Side-chain swaps in a nanobody against an Actinoplanes DUF1508 protein

The nanobody covers a surface of the DUF1508 domain-containing protein from Actinoplanes where strands meet helical segments, and where hydrophobic side chains lie among polar and charged ones. None of these binders was made or assayed, so every structure and binding effect described here is a computed prediction.

Target sequence: MAERIIGAMRTADGYWRVEVVKEGRGQWFRVWHGATVVHDRAGISTVQRILGDTFDTLQPVEIESGAA

Starting nanobody: DVQLVESGGGLVQAGGSLRVSCAASGRTSSIKAMGWFRQAPGKEREFVAAINWSGGSTYYADSVKGRFTISRDSAKNTVYLQMNSLKPEDTAVYYCAASRYSALPLWQFPPFYHYWGQGTQVTVSS

Modelled complex:
């Protein structure tokens, strides 16, 4: 089953991008820095650990085109 | 370390009302947000409502706005979902969830939540 991106967020400083990924019946976070996936299939605690102090600055952004 | 127990589900006629409850126990001081999800047979689990534990800010799915109210009793570590004007399409197992974080854009997504209850069945007959 193909994955779908159902949400996207960035930190206010723009350094981190976090996607909400859905595949089959599962959902998880994917954490990006630039074009690099830093962590995939992450739970919220992993996202908080990676983003550190910038976690509370997350704000929604437009999902990339082609996402279902 | 946190347990969530839902209660109050049952059978109700369309147009009726029902209140479900979610009691949290264990290390409840870590909870920053709580929410409700539901899953009907053959459908994906969907977000219903969430509440910020400290500030009481609430968030609702469009399908339930104006009909459902989420609330909390911080003295009892309990969250309520008051469901009014019930429709057959509201029939589902309702799940309580809790998160150790308060991050507004994430409330509607299941992986935001650390803890989940077992669910309570709500059936709305026509």
């Amino acid at each position: 089953m193909a994955e779908r991106i159902i949400g996207a967020m960035r930190t206010a400083d723009g350094y981190w991008r976090v996607e909400v990924v859905k595949e089959g019946r599962g959902q998880w976070f994917r954490v990006w820095h630039g074009a690099t996936v830093v962590h995939d299939r992450a739970g919220i605690s992993t996202v908080q650990r990676i983003l550190g102090d910038t976690f509370d600055t997350l704000q929604p952004v437009e999902i990339e085109s082609g996402a279902a | 370390d946190v347990q969530l127990v839902e209660s109050g589900g049952g059978l109700v006629q369309a147009g009726g009302s029902l209140r479900v409850s979610c009691a949290a126990s264990g290390r409840t001081s870590s909870i920053k947000a709580m929410g409700w999800f539901r899953q009907a047979p053959g459908k994906e689990r969907e977000f219903v409502a969430a509440i910020n534990w400290s500030g009481g800010s609430t968030y609702y799915a469009d399908s339930v706005k104006g009909r459902f109210t989420i609330s909390r009793d911080s003295a009892k570590n309990t969250v309520y979902l008051q469901m009014n004007s019930l429709k057959p399409e509201d029939t589902a197992v309702y799940y309580c969830a809790a998160s150790r974080y308060s991050a507004l854009p994430l409330w509607q997504f299941p992986p935001f939540y650390h803890y989940w209850g077992q669910g309570t069945q709500v059936t709305v007959s026509s």

Residues are numbered sequentially along each chain, without an antibody numbering scheme. The starting nanobody meets the target almost entirely through its third complementarity-determining loop, CDR3, apart from framework Glu44, which forms a salt bridge with target Lys22. Every swap lies in CDR3. Each variant is built on and compared with the current lead, the best design so far, which at first is the starting nanobody.

What happens when Y101N and P111L are made together?

Prediction: The variant binds more weakly in the model. Binder Tyr101 rests against target Ile44, Ser45, Gln48 and Phe55, all in helices, whereas the smaller Asn101 keeps only Phe55 and a hydrogen bond to Gln48. Binder Leu111 meets the same target residues as the proline did, Gln27, Trp28 and Phe29. Elsewhere, binder Pro110 leaves target Gln27 and binder His114 loses its hydrogen bond to target Ser45. The missing aromatic ring is a plausible cause, though the two swaps cannot be judged separately.

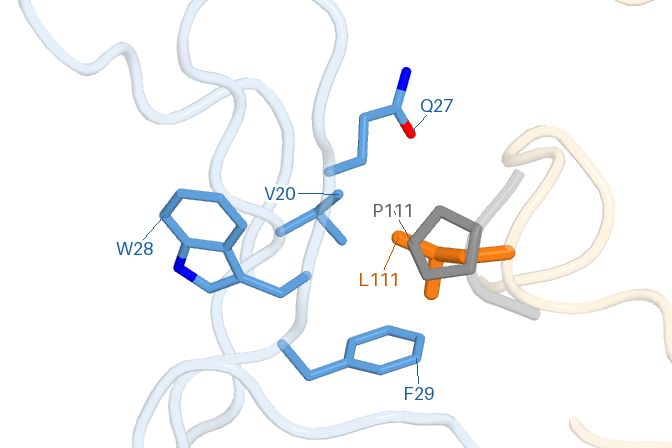
P111L is shown with the old side chain in gray, the new one in orange, and target Val20, Gln27, Trp28 and Phe29 in blue. Each close-up shows one of several predicted models, with close polar atoms joined by dashes; the description keeps to bonds found in a majority of the models.

How does the nanobody fare with R100K and P111S?

Prediction: Computed binding is about the same, and the current lead stays. Binder Arg100 donates a hydrogen bond to target Ser45, while Lys100 finds no lasting partner. Binder Ser111 gives up target Trp28 but still touches Gln27 and Phe29, and it adds hydrogen bonds to Gln27. Binder Tyr101, Pro105 and Phe109 also gain interactions, while Pro110 loses its contact. The gains may roughly offset the losses.

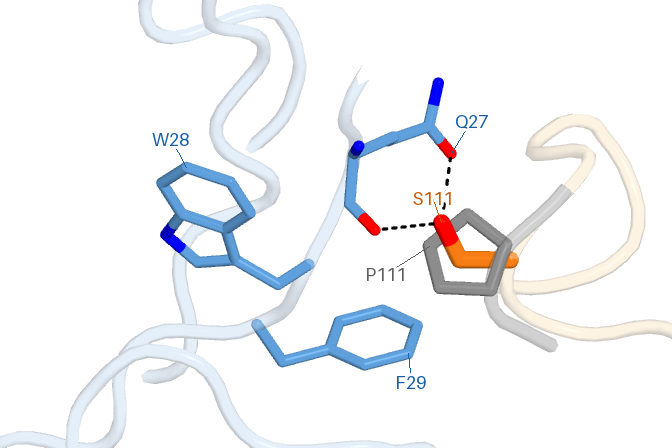
P111S is shown beside target Gln27, Trp28 and Phe29.

What does L106Y do on its own?

Prediction: This variant is less likely to bind, by the model. Binder Leu106 sits among target Met9, Phe29 and Phe55, a hydrophobic cluster spanning strands and helix. With tyrosine there, the nanobody cannot be placed reliably on the target, so there are no new contacts to interpret. A rigid ring tipped with a hydroxyl may be too bulky or too polar for this spot.

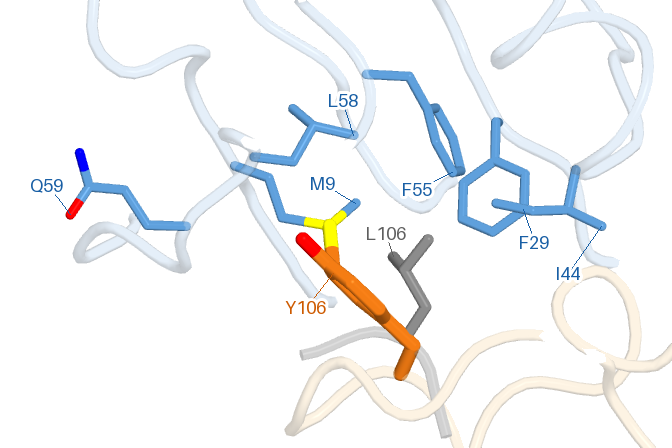
L106Y is shown among target Met9, Phe29, Ile44, Phe55, Leu58 and Gln59.

Does P105R help, hurt or make no difference?

Prediction: It brings a predicted loss. Binder Pro105 lies against Met9 and Pro60 on the target's strands, and Arg105 retains only Pro60. A long, charged side chain probably makes a poor partner for these nonpolar residues.

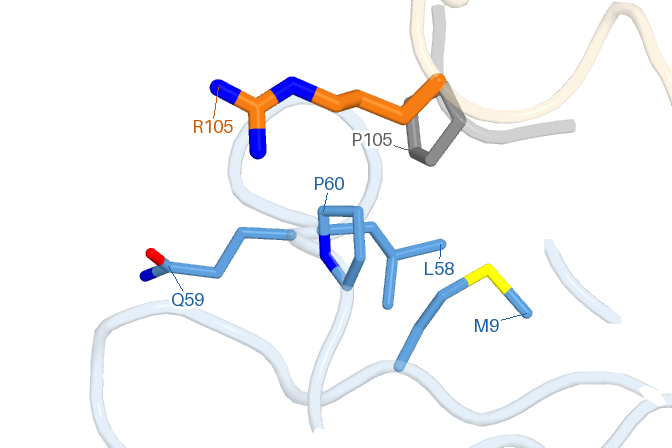
P105R is shown near target Met9, Leu58, Gln59 and Pro60.

What follows from P110E?

Prediction: The result is a large predicted gain, and the variant becomes the current lead. Binder Pro110 leans on target Gln27. Glu110 keeps that contact and adds a hydrogen bond to it from the backbone, while neighboring binder Phe109 now reaches target Gly7. Replacing proline frees a backbone NH and relaxes a constraint on the loop, which may let this stretch settle more closely. Glu110 shows no salt bridge, so any role for its charge is uncertain.

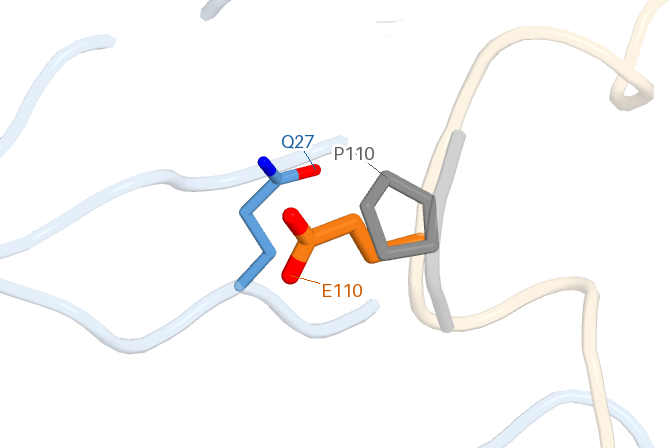
P110E is shown next to target Gln27.

With Glu110 in place, what is the effect of A103N and H114D?

Prediction: The variant is predicted to bind more tightly, and both swaps join the current lead. Binder Ala103 touches target Phe55, whereas Asn103 only grazes target Asp56. Binder His114 contacts target Ile44 and hydrogen-bonds to Ser45, whereas Asp114 just brushes Ile44. These sparser contacts do not explain the gain, and neither swap can be credited alone.

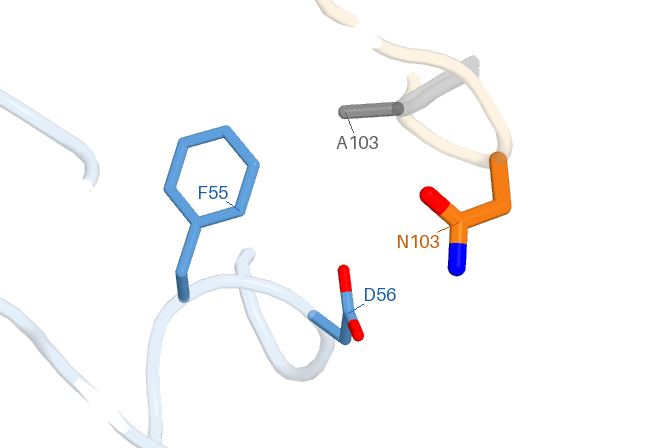
A103N is shown with target Phe55 and Asp56.

How do Y101L and L104I compare with the current lead?

Prediction: The pair underperforms in silico. Binder Leu101 keeps the tyrosine's contacts with target Ile44, Gln48 and Phe55 but misses Ser45. Binder position 104 has no stable hold on the target as either leucine or isoleucine. Reduced coverage of the helical surface is the likelier explanation, although the swap at 104 could also alter the loop's shape.

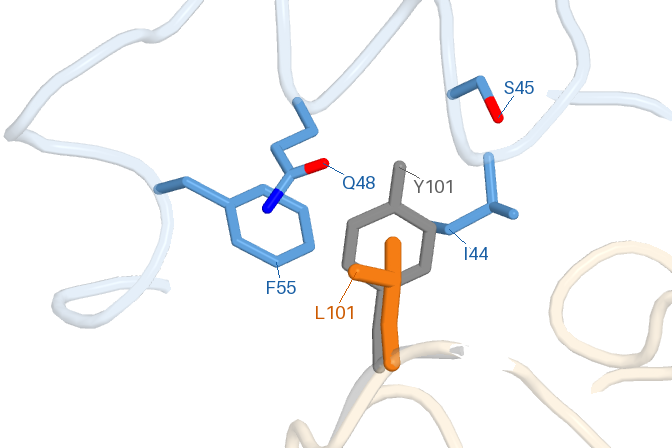
Y101L is shown against target Ile44, Ser45, Gln48 and Phe55.

What comes of reversing a charge with D114R?

Prediction: Modelled binding is essentially unchanged, so the current lead keeps Asp114. The aspartate makes only glancing contact with target Ile44, and the arginine makes none that persists. Binder Phe109 picks up target Met9 while binder Leu106 loses target Phe29. Tolerance of either charge suggests that position 114 lies at the margin of the interface.

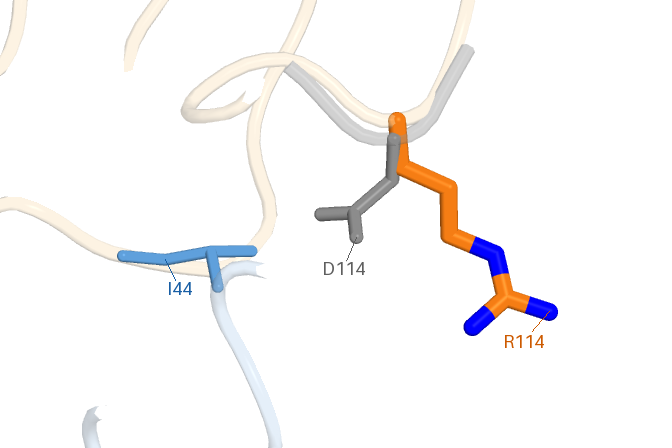
D114R is shown near target Ile44.

Where does P111I leave the nanobody?

Prediction: Predicted binding is weaker. In the current lead, binder Pro111 nestles against Val20, Gln27, Trp28 and Phe29 on the target's strands. Ile111 gains a backbone hydrogen bond to Gln27 but loses Val20 and Trp28. Binder Pro105 gains target Met9 and Leu58, and binder Glu44 stops packing against target Lys22. The compact proline ring seems to fit this site better than a branched side chain does.

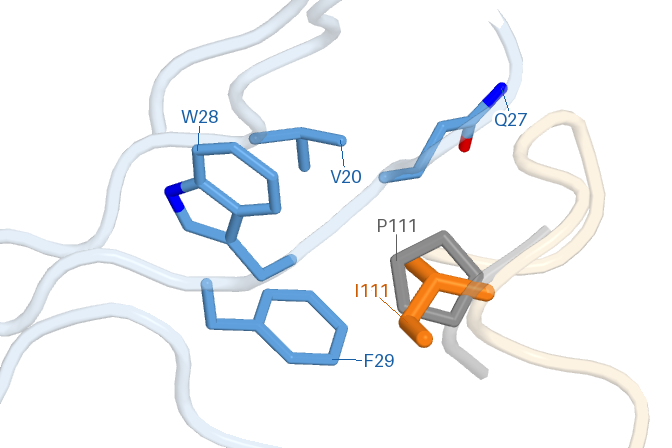
P111I is shown with target Val20, Gln27, Trp28 and Phe29.

What if W107F is combined with E110P, which restores the original proline?

Prediction: The combination is a predicted loss. Neither tryptophan nor phenylalanine at binder position 107 holds a contact with the target, and both residues at 110 touch target Gln27. However, binder Phe109 loses target Gly7, and binder Glu44 loses a salt bridge with target Arg4. New hydrogen bonds from binder Arg100 and Tyr101 to target Ser45 apparently do not compensate. The result agrees with the earlier benefit of P110E, though W107F may contribute.

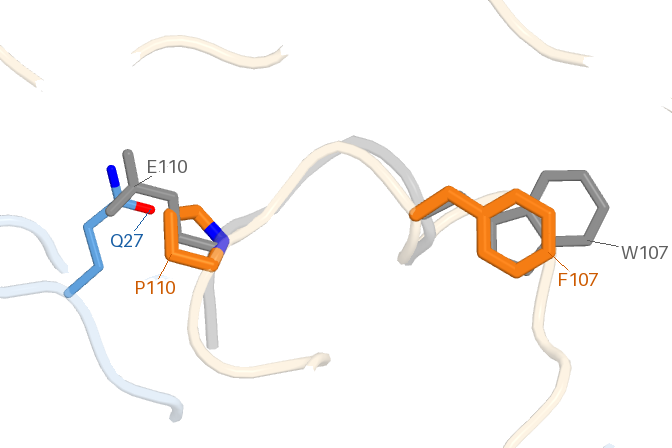
E110P and W107F are shown with target Gln27.

How does the interface respond to L106M?

Prediction: The variant performs about equally in silico, and Leu106 stays. In the current lead, this binder leucine contacts target Met9, Phe29 and Leu58. Methionine keeps all of them and extends to Ile44 and Phe55. A flexible hydrophobic chain appears to suit the cluster, but touching more residues brings no clear advantage.

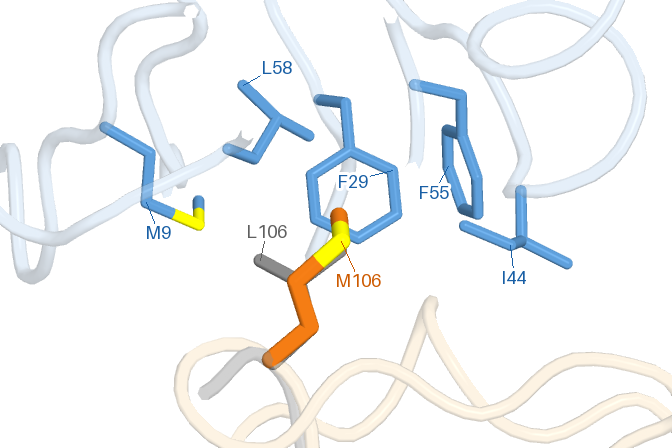
L106M is shown among target Met9, Phe29, Ile44, Phe55 and Leu58.

What is the outcome of pairing L106I with F112N?

Prediction: The variant is predicted to bind far more weakly. Binder Ile106 loses target Met9, Phe29 and Leu58 and touches Pro60 instead. Binder Phe112 presses on target Ile44, whereas Asn112 only skims Ile44 and Phe29. Binder Arg100 and Asp114 gain hydrogen bonds to target Ser45, and binder Asn103 meets target Asp56. These polar additions seem unable to replace the hydrophobic packing lost at both swapped positions, and each swap's share of the loss is unknown.

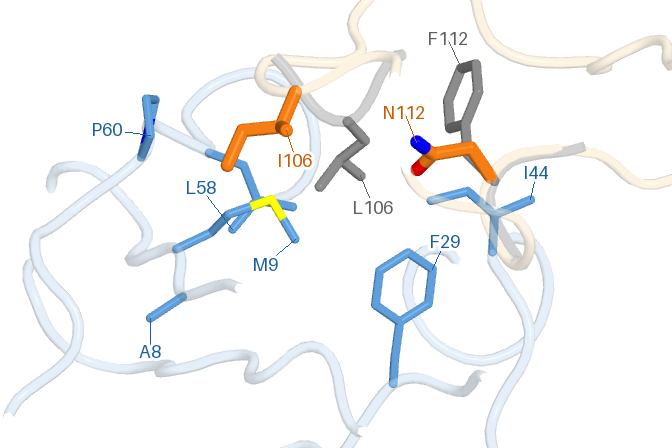
L106I and F112N are shown with target Ala8, Met9, Phe29, Ile44, Leu58 and Pro60.

What happens when R100G accompanies L106Y?

Prediction: By the model, this variant is less likely to bind. Binder Arg100 has only a faint contact with target Ser45 in the current lead, and glycine loses even that. Binder Tyr106 keeps target Met9 and Leu58 but loses Phe29. Since L106Y was also unfavorable alone, the tyrosine is a reasonable suspect, although glycine may loosen the loop as well.

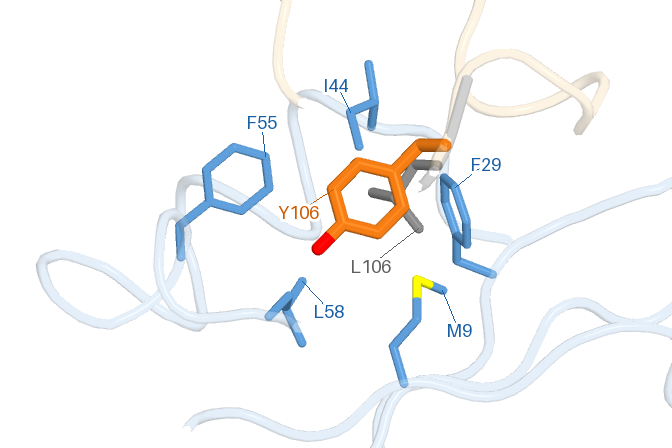
L106Y is shown beside target Met9, Phe29, Ile44, Phe55 and Leu58.

How does P111V fare?

Prediction: It underperforms the current lead in silico. Like isoleucine, binder Val111 keeps target Gln27 and Phe29 and forms a backbone hydrogen bond to Gln27, but loses Val20 and Trp28. Binder Pro105 gains target Leu58. Serine also lacked Trp28, yet was tolerated alongside R100K, so that contact is unlikely to be the whole story. Branching near the backbone may fit poorly here, and valine cannot offer serine's side-chain hydrogen bonds.

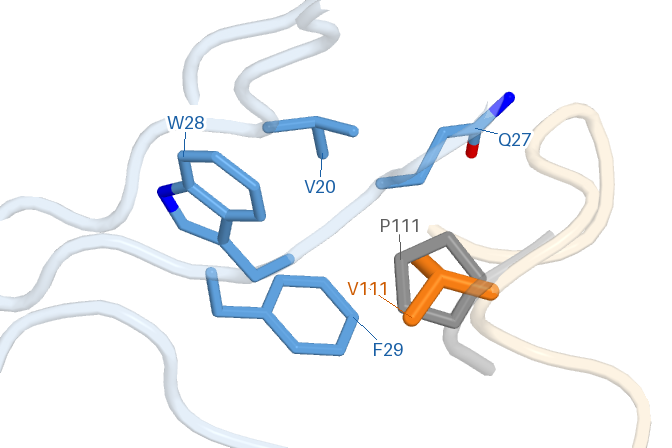
P111V is shown against target Val20, Gln27, Trp28 and Phe29.

What does the single swap Y101I do?

Prediction: Predicted binding is weaker. Binder Ile101 holds on to the hydrophobic target residues Ile44 and Phe55 but loses Ser45 and Gln48, while binder Arg100 gains a hydrogen bond to Ser45. This variant isolates position 101. Together with the asparagine and leucine variants, it suggests that tyrosine's broad ring spans the helical surface in a way that smaller side chains cannot.

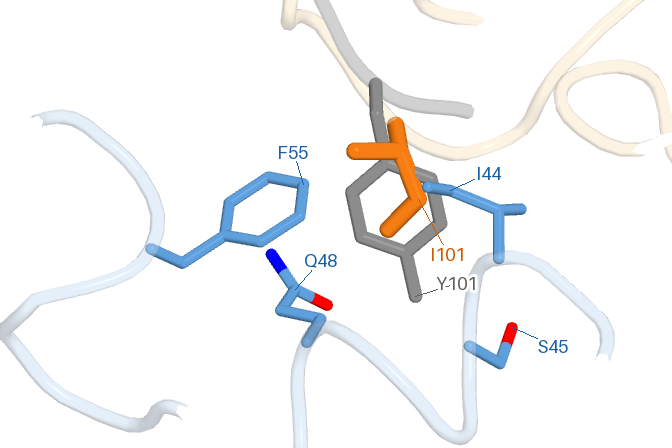
Y101I is shown with target Ile44, Ser45, Gln48 and Phe55.

What is the effect of P105V?

Prediction: Predicted binding is stronger, and the variant becomes the current lead. Just before the swap, binder Pro105 touches only target Pro60, whereas Val105 reaches Met9, Gln59 and Pro60. A small hydrophobic side chain probably fills this strand surface more fully than proline, without the length and charge of arginine.

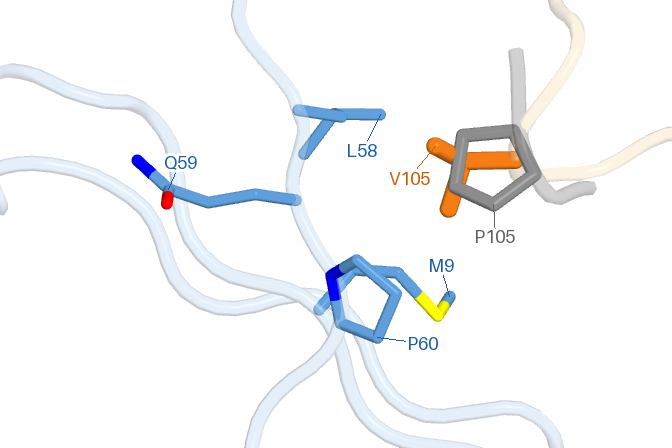
P105V is shown beside target Met9, Leu58, Gln59 and Pro60.

The best design overall carries A103N, P105V, P110E and H114D. It is predicted to bind far more tightly than the starting nanobody, and its interface is modelled with confidence.

Final nanobody: DVQLVESGGGLVQAGGSLRVSCAASGRTSSIKAMGWFRQAPGKEREFVAAINWSGGSTYYADSVKGRFTISRDSAKNTVYLQMNSLKPEDTAVYYCAASRYSNLVLWQFEPFYDYWGQGTQVTVSS

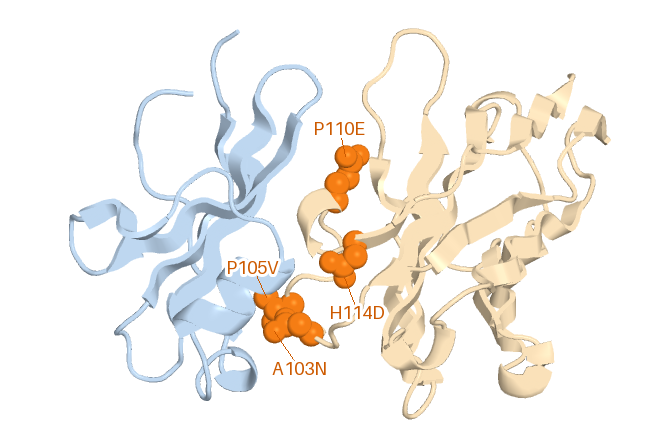
The whole final complex is shown with the target in pale blue, the binder in pale orange, and the side chains that differ from the start as orange spheres.

Against this target, the predictions favor a CDR3 that lays well-fitted, largely hydrophobic side chains across both strands and helices. On the helical side, they favor binder Tyr101 over target Ile44, Ser45 and Gln48. Binder Phe112 on target Ile44 is probably worth keeping too, though it was changed only in a pair. Binder position 106 suits leucine or methionine among target Met9, Phe29, Phe55 and Leu58, and position 105 suits a compact valine beside target Met9, Gln59 and Pro60. Binder Phe109, on target Ile6, Gly7 and Val20, and framework Glu44, paired with target Arg4 and Lys22, also belong to the final interface but were never varied.

The predictions treat neighboring prolines differently. Glutamate is much preferred to proline at binder position 110, while Pro111 fits the target's strands and, in the final design, forms a backbone hydrogen bond with target Ile44. Binder Asn103, which ends up hydrogen-bonded to the backbone of target Phe55, is favored together with Asp114, although arginine serves about as well at 114. The choices to avoid are smaller side chains at 101, arginine at 105, tyrosine at 106, branched hydrophobic residues at 111, and L106I combined with F112N. Extra hydrogen bonds to target Ser45 are not expected to make up for lost packing.